A binder for this site has to cover greasy side chains while accommodating the charged ones that lie among them. The target was a DjlA N-terminal domain-containing co-chaperone protein from Rhodobacterales, and its largely helical site mixed leucine, isoleucine and proline with acids and lysines. Burying nonpolar surface is generally favorable, but taking a charge out of water is costly unless it finds a partner. Nothing here was measured in an experiment: structures and binding effects alike were predicted by computation.

Target sequence: MVDRILALFGGTATEELPEPDARLALGALLVRVAKSDDRYRFSEIQQIDRILALRNALNPIEAAKLRATCEKIEAQAPPTEEFAALIRENVSYTERLGAVQALWQVMLADGIRHENEDALVALIEGTLGVSRADSAAARAEVAGGGA

Starting nanobody sequence: QVQLVESGGGSVQAGGSLRLSCAASGNTSSIFAMGWFRQAPGKEREGVAALIVRFKVAYYADSVKGRFTVSLDNAKNTVYLQMNSLKPEDTALYYCAARTKFSPPSYLDPSPYGYWGQGTQVTVSA

Co-folded model of the target and the binder:
Amino acid sequence: MVDRILALFGGTATEELPEPDARLALGALLVRVAKSDDRYRFSEIQQIDRILALRNALNPIEAAKLRATCEKIEAQAPPTEEFAALIRENVSYTERLGAVQALWQVMLADGIRHENEDALVALIEGTLGVSRADSAAARAEVAGGGA
Amino acid sequence: QVQLVESGGGSVQAGGSLRLSCAASGNTSSIFAMGWFRQAPGKEREGVAALIVRFKVAYYADSVKGRFTVSLDNAKNTVYLQMNSLKPEDTALYYCAARTKFSPPSYLDPSPYGYWGQGTQVTVSA
């Protein structure tokens, strides 16, 4: 049961997940991380939907449908540490960094600093194995600080 | 580069069961989702069931929920549709389809599916 999600990825050879599967697996992990907070709320669900919409060029209805799919996957996924390890092993760094960049886009979009934003981003950086330097560069690009 | 071959169609009395098979070959690692669709004479093709292959997430049309089950034998690259409690209204030509993209996330919609089988007839008599 617990290993079922990524047992379907495995043949005998190590392969990175194809882009569609990687995007979906990343979405499911974001759902897991959001639910690990006792304050998992409507606003947390909207943040995930916004990330999914940005990453996948979806309208809000499509994003909600994709999030519902991610929730089905998350419900069958192994414990968070093991799930995160499988993501780090099977999803390219480029895709994992792209998720962090989308998180920054969502977090910075309203121009208002929310109390738990730094803690959430740090948790996701650590979970995905994205370096602080690369995350900070992604934040700077989103904020328009690049030039 | 994906080929799909359906089998298992036939005639059955109402209340009976059938199991359809869809064997996939070619570049099967590119398949994101597989779906079952059906078309009765004079009607549009409609989604019946779909499966996201790697995660085994299933979707069903409301008209078949609780009666039909989609499943995958990954070793054989074969998707099955178990159809129980069949009704005359289930009479149709059943198609297997595959898609390589997850977007849009409407897996019972035929539009995003790029690979199709030839179809297998299911006839349910009263």

Residues are numbered sequentially along each chain, without an antibody numbering scheme. In the starting model, the nanobody's F32 in CDR1 lay against target P20 and L24. In CDR2, I52 and F55 also met target L24, R54 formed a salt bridge with target D21, V57 rested on target K72 and I73, and Y59 hydrogen-bonded to target T69. From CDR3, F102 and P105 shared target L66, and S106 hydrogen-bonded to target K65. Every edit was to the nanobody, and each variant was compared with the baseline, the best design up to that point.

The first variant, K56R/D109S, gave a predicted gain and became the baseline. Neither position 56 in CDR2 nor 109 in CDR3 held a steady contact before or after, and the nanobody's F55 lost its contact with target I5. One edit kept a positive charge and the other removed a negative one, but the contacts did not explain the improvement.

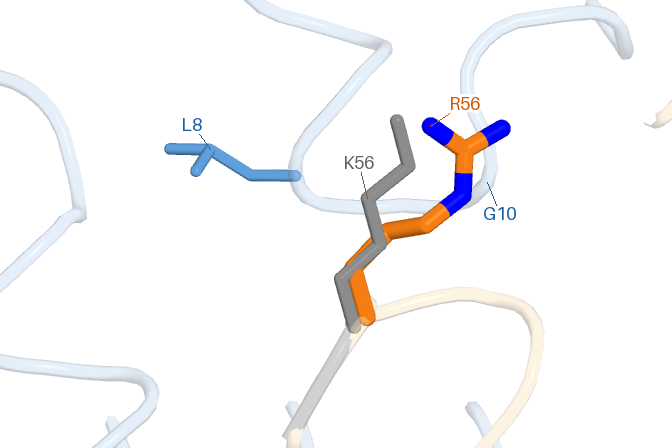
K56R is shown near target L8 and G10, with the old side chain in gray, the new one in orange and target residues in blue. Dashes in these pictures mark polar contacts in a single prediction; the discussion ignores those that don't recur across predictions.

R56D/T100D brought a large predicted loss, and the complex could no longer be modelled reliably. R56 had had no lasting partner, while T100 in CDR3 had only grazed target P20. Added acids may have been unwelcome near a site containing target D21, although neither edit was tested alone.

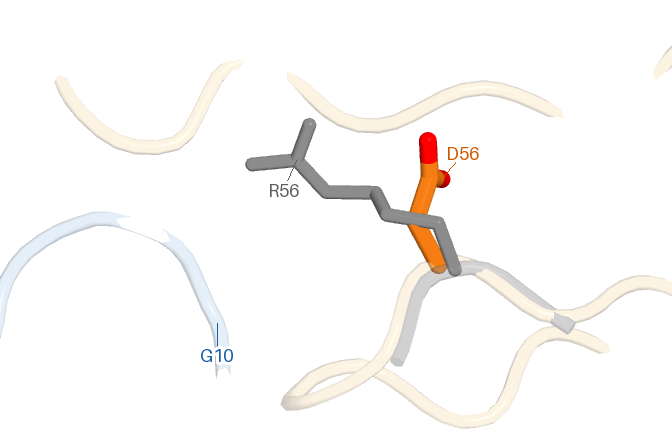
R56D is overlaid on the baseline pose, with target G10.

With R99E/P104G in CDR3 came a predicted gain, and both edits were carried forward. Position 99 stayed out of contact, while the light touch at 104 moved from target E62 to L58. F102 lost target R23, P105 lost target L66, and S106 lost its hydrogen bond to target K65. Replacing rigid proline with flexible glycine may have let the loop settle differently, but the contacts offered no clear reason for the gain.

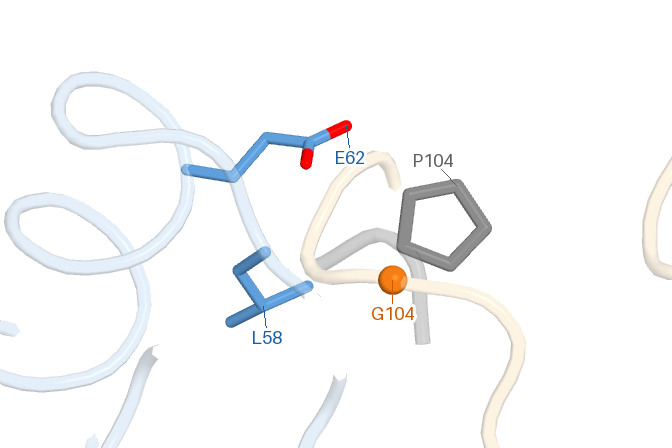
P104G is shown with target L58 and E62.

T28I/S106D left predicted binding essentially unchanged and was not kept. Position 28 in CDR1 and position 106 in CDR3 lacked steady contacts in both designs, so neither the added hydrophobic surface nor the new acid found a partner.

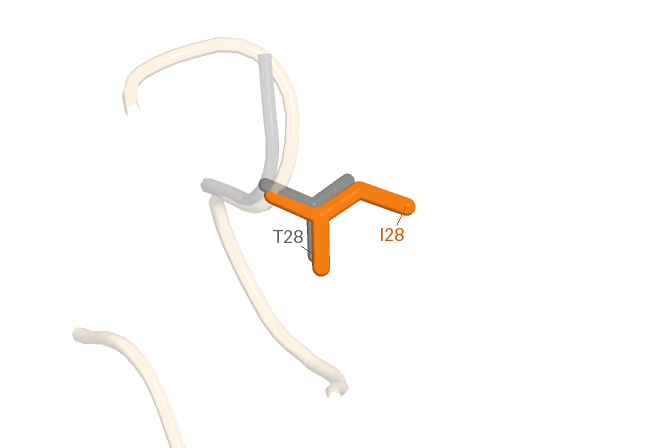
T28I is shown, with no target residue near enough to draw.

Pairing T28I with K101S also made no real difference to the prediction, and the baseline stood. This time I28 reached target G10, while position 101 in CDR3 brushed target P20 as either lysine or serine. A new contact in a model need not bring any benefit.

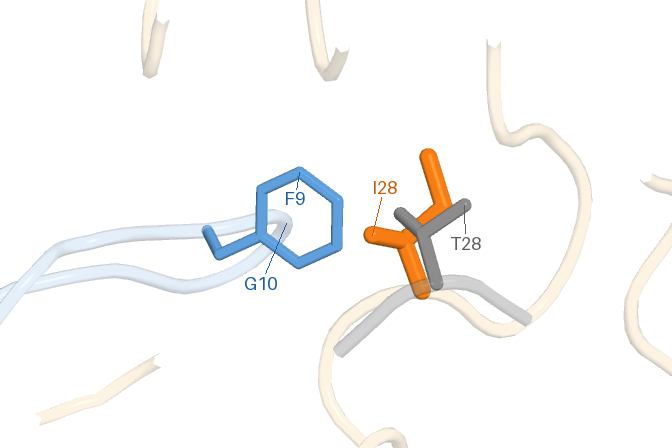
T28I is shown with target F9 and G10.

The variant R54N/P105A suffered a large predicted loss. In the baseline, R54 had lain along target F9, L17 and D21, hydrogen-bonding to the F9 backbone and pairing its charge with D21. P105 had rested against target E62 and K65. The variant had no dependable placement. Asparagine lacks arginine's reach and charge, and alanine lacks proline's ring, so CDR2 and CDR3 may both have lost support.

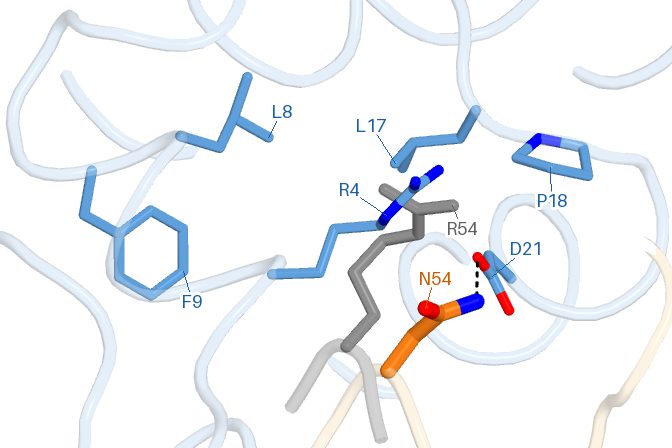
R54N is shown with target R4, L8, F9, L17, P18 and D21.

For R54M/Y107L, the result was a predicted loss. Methionine still lay against target L17 and D21, but the salt bridge and the contacts with target F9 were gone. In CDR3, leucine could not replace the hydrogen bond that Y107 had been making to target T69. New packing of Y59 on target T69 and P105 on target L66 did not compensate. The missing polar interactions were a likely cause, though their shares could not be separated.

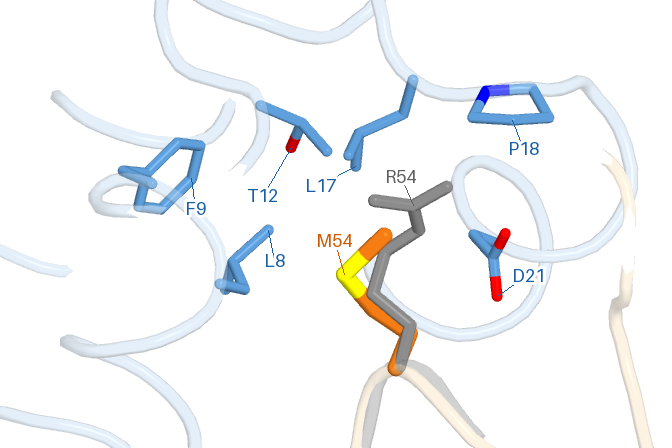
R54M is shown with target L8, F9, T12, L17, P18 and D21.

T28I/A33L/P112N/G114A produced a predicted gain, and the whole set entered the baseline. None of these positions, 28 and 33 in CDR1 or 112 and 114 in CDR3, held a steady target contact before or after. An indirect effect on loop shape was conceivable, but the contacts left the result unexplained. T28I had brought no gain in its earlier pairings.

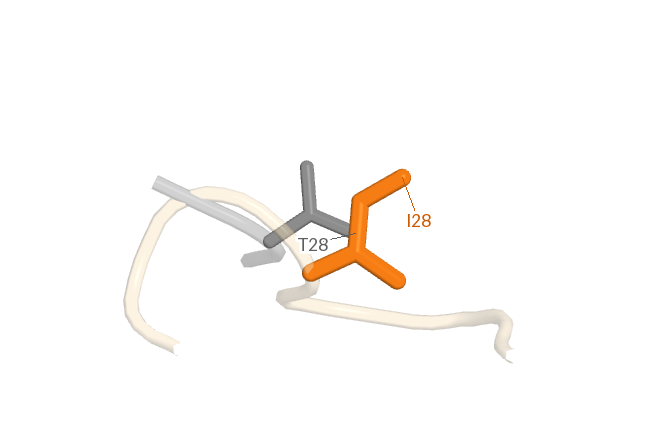
T28I is shown without target residues, as none lies close enough.

The prediction held level for K101S/S103K, which was set aside. These edits in effect moved a positive charge along CDR3. Serine at 101 skimmed target P20 as lysine had, and the new lysine at 103 found no partner.

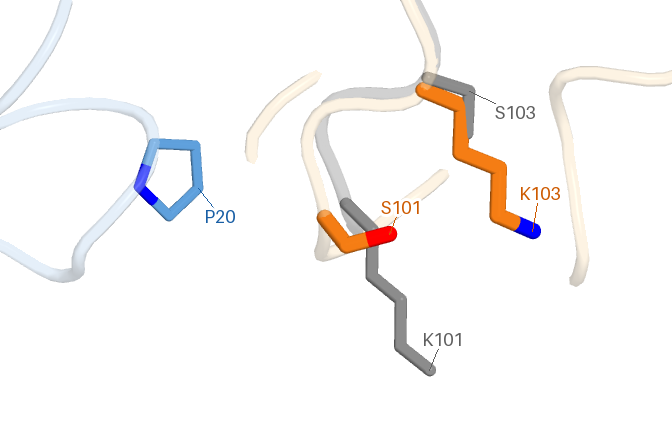
K101S and S103K are shown with target P20.

S30R/K101S likewise yielded neither a predicted gain nor a loss. The longer arginine in CDR1 just reached target P18, where serine had made no steady contact, and position 101 kept its glancing contact with target P20. Proline offers arginine no opposite charge, and the baseline was retained.

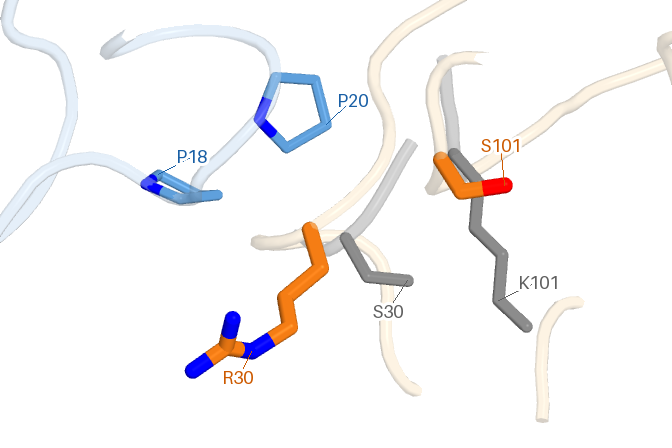
K101S and S30R are shown with target P18 and P20.

A large predicted loss followed F55V/F102Y, leaving the binding geometry uncertain. F55 had filled a mostly nonpolar patch formed by target L8, D21, L24, A25 and I73, and F102 had lain against target N56 and L66. Valine was probably too small to span the first patch, while tyrosine's hydroxyl may have fitted poorly at the second. Either edit could have been responsible.

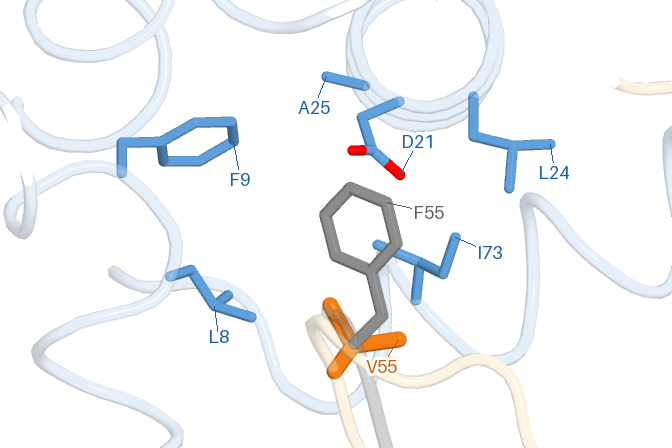
F55V is overlaid on the baseline pose among target L8, F9, D21, L24, A25 and I73.

K101S/S111G was neutral in the prediction and was dropped. Position 101 again stayed at the edge of target P20, and 111 in CDR3 remained out of contact. The nanobody's R56 picked up target L8 without evident benefit. Across its pairings, K101S suggested that this lysine's charge mattered little.

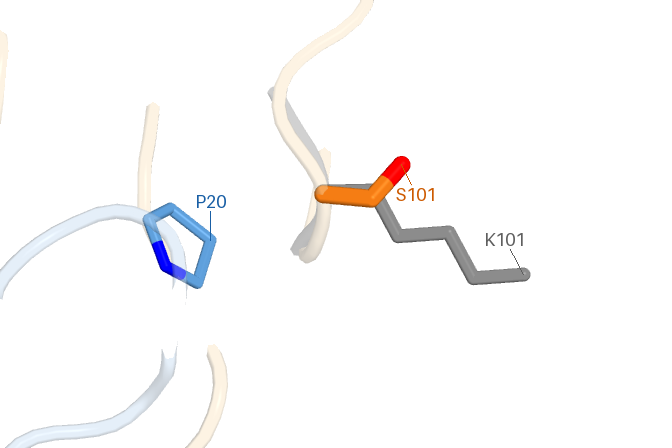
K101S is shown beside target P20.

No appreciable predicted change came from S103K/S106D, so the baseline remained. Position 103 still had no partner. S106 had lightly touched target K65, and an aspartate might have paired with that lysine, but D106 made no steady contact. Nearby opposite charges do not guarantee a salt bridge.

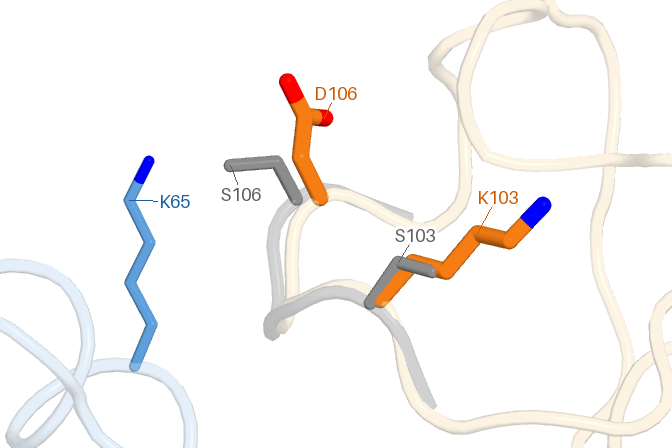
S106D and S103K are shown with target K65.

R56G/V57D/G104L/S106A incurred a large predicted loss, with no trustworthy model of the complex. Of the replaced residues, only V57 had made a substantial contact, against target K72. G104 and S106 had merely brushed target L58 and K65, and R56 had had no steady partner. Aspartate may have suited the lysine's hydrocarbon stem poorly, or exchanging glycines in both loops may have altered their shapes.

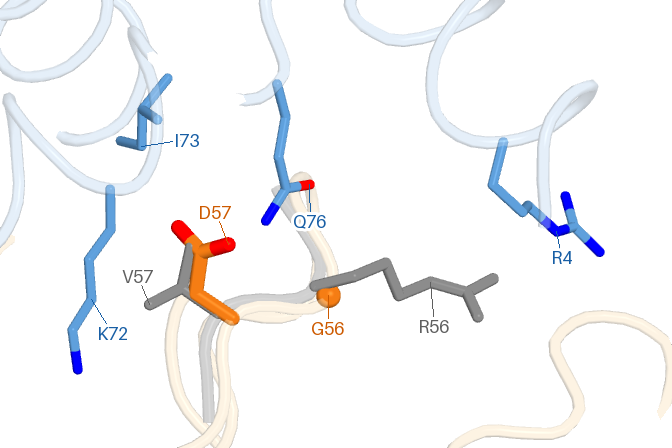
V57D and R56G are overlaid on the baseline pose, with target R4, K72, I73 and Q76.

F32M/P105L registered a predicted loss. Methionine kept phenylalanine's contacts with target P20 and L24, and leucine added target L58 and L66 to proline's E62 and K65. Elsewhere, V57 gained target I73 and the backbone of A58 hydrogen-bonded to target K72, while I52 lost target L24. Broader contact did not mean a better design, perhaps because flexible side chains had replaced rings that held their shape.

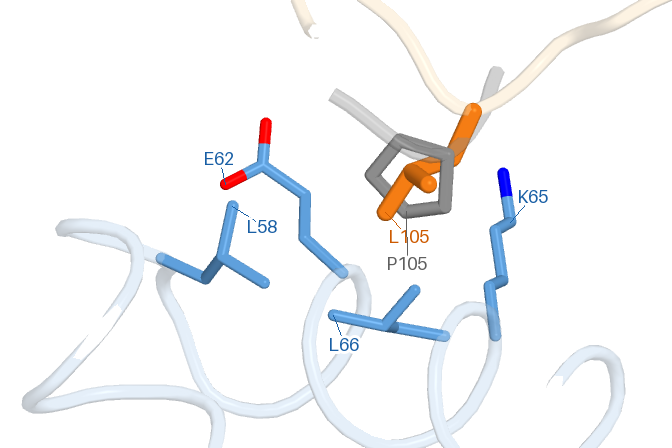
P105L is shown with target L58, E62, K65 and L66.

The outcome of R54K/Y59R/F102D/S106R was a large predicted loss, and the nanobody could not be placed with any assurance. Lysine kept the charge with which R54 had met target D21, but not its flat hydrogen-bonding group. Arginine at 59 replaced a ring that had bonded to target T69 and leaned on K72. Both it and R106 risked repulsion, from target K72 and K65 respectively, while D102 put a charge where phenylalanine had covered target L66. No single cause could be isolated.

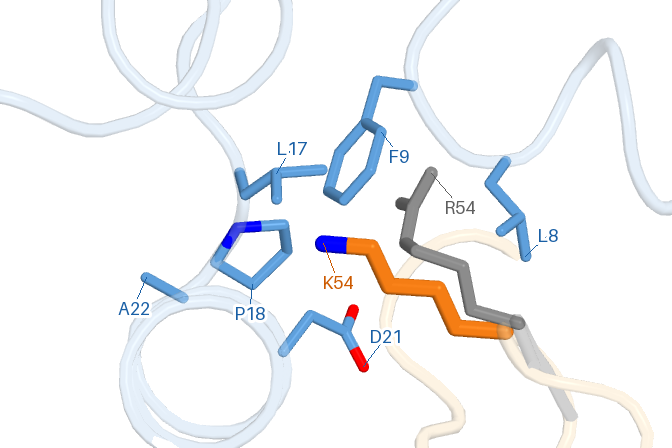
R54K is overlaid on the baseline pose, with target L8, F9, L17, P18, D21 and A22.

R56K/F102W/G104P/S109D led to a large predicted loss. Tryptophan added target P20 and L24 to the N56 and L66 contacts, K56 formed a salt bridge with target D3, P104 grazed target E62 instead of L58, and D109 stayed out of contact. However, the nanobody shifted, and Y107 lost its hydrogen bond to target T69. The bulkier ring may have displaced it, but the other edits all reversed changes from earlier gains, so tryptophan could not be blamed alone.

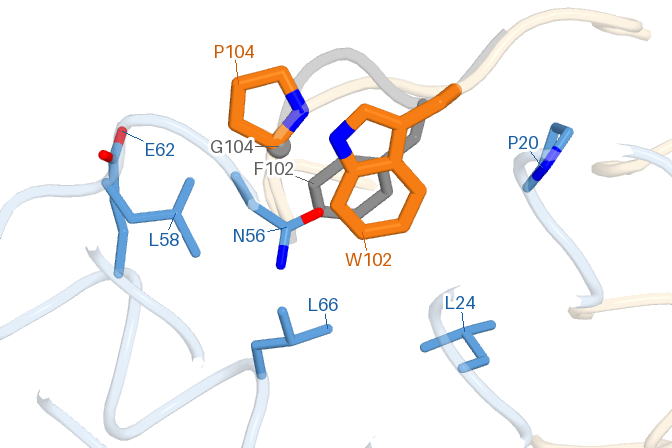
F102W and G104P are shown with target P20, L24, N56, L58, E62 and L66.

The best design carried T28I/A33L/K56R/R99E/P104G/D109S/P112N/G114A. It showed a large predicted gain over the start, and its interface was modelled with confidence.

Final nanobody sequence: QVQLVESGGGSVQAGGSLRLSCAASGNISSIFLMGWFRQAPGKEREGVAALIVRFRVAYYADSVKGRFTVSLDNAKNTVYLQMNSLKPEDTALYYCAAETKFSGPSYLSPSNYAYWGQGTQVTVSA

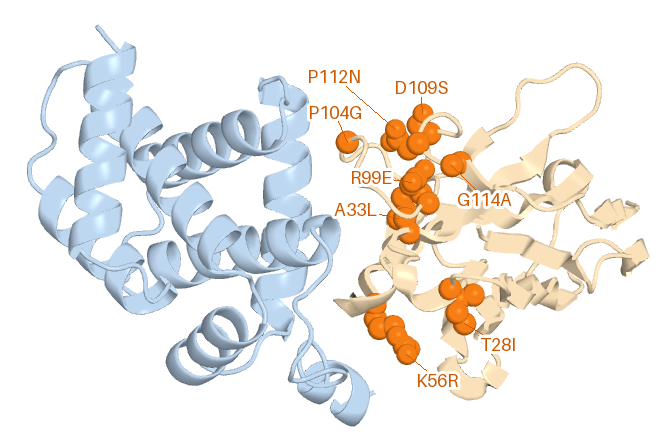
The final complex is shown with the target in pale blue, the nanobody in pale orange and side chains that differ from the start as orange spheres.

For this target, the predictions favor a nonpolar core with well-placed polar partners around it. The nanobody's F32, I52 and F55 covered the patch around target L24, while F102 covered target N56 and L66. Small nonpolar side chains suited positions 57 and 105, with valine against target K72 and proline against target E62 and K65. R54 supplied a long, positive partner for target D21, and the tyrosines at 59 and 107 hydrogen-bonded to target T69.

The predictions argue against removing those polar partners, shrinking F55, putting acids at 57 or 102, or enlarging side chains merely to add contacts, although each warning rests on combined edits. Positions 30, 101, 103 and 111 tolerated the changes tried without benefit. Every predicted gain came from edits with little or no direct target contact, so the favored approach is to preserve the contacting side chains and vary the loop residues around them.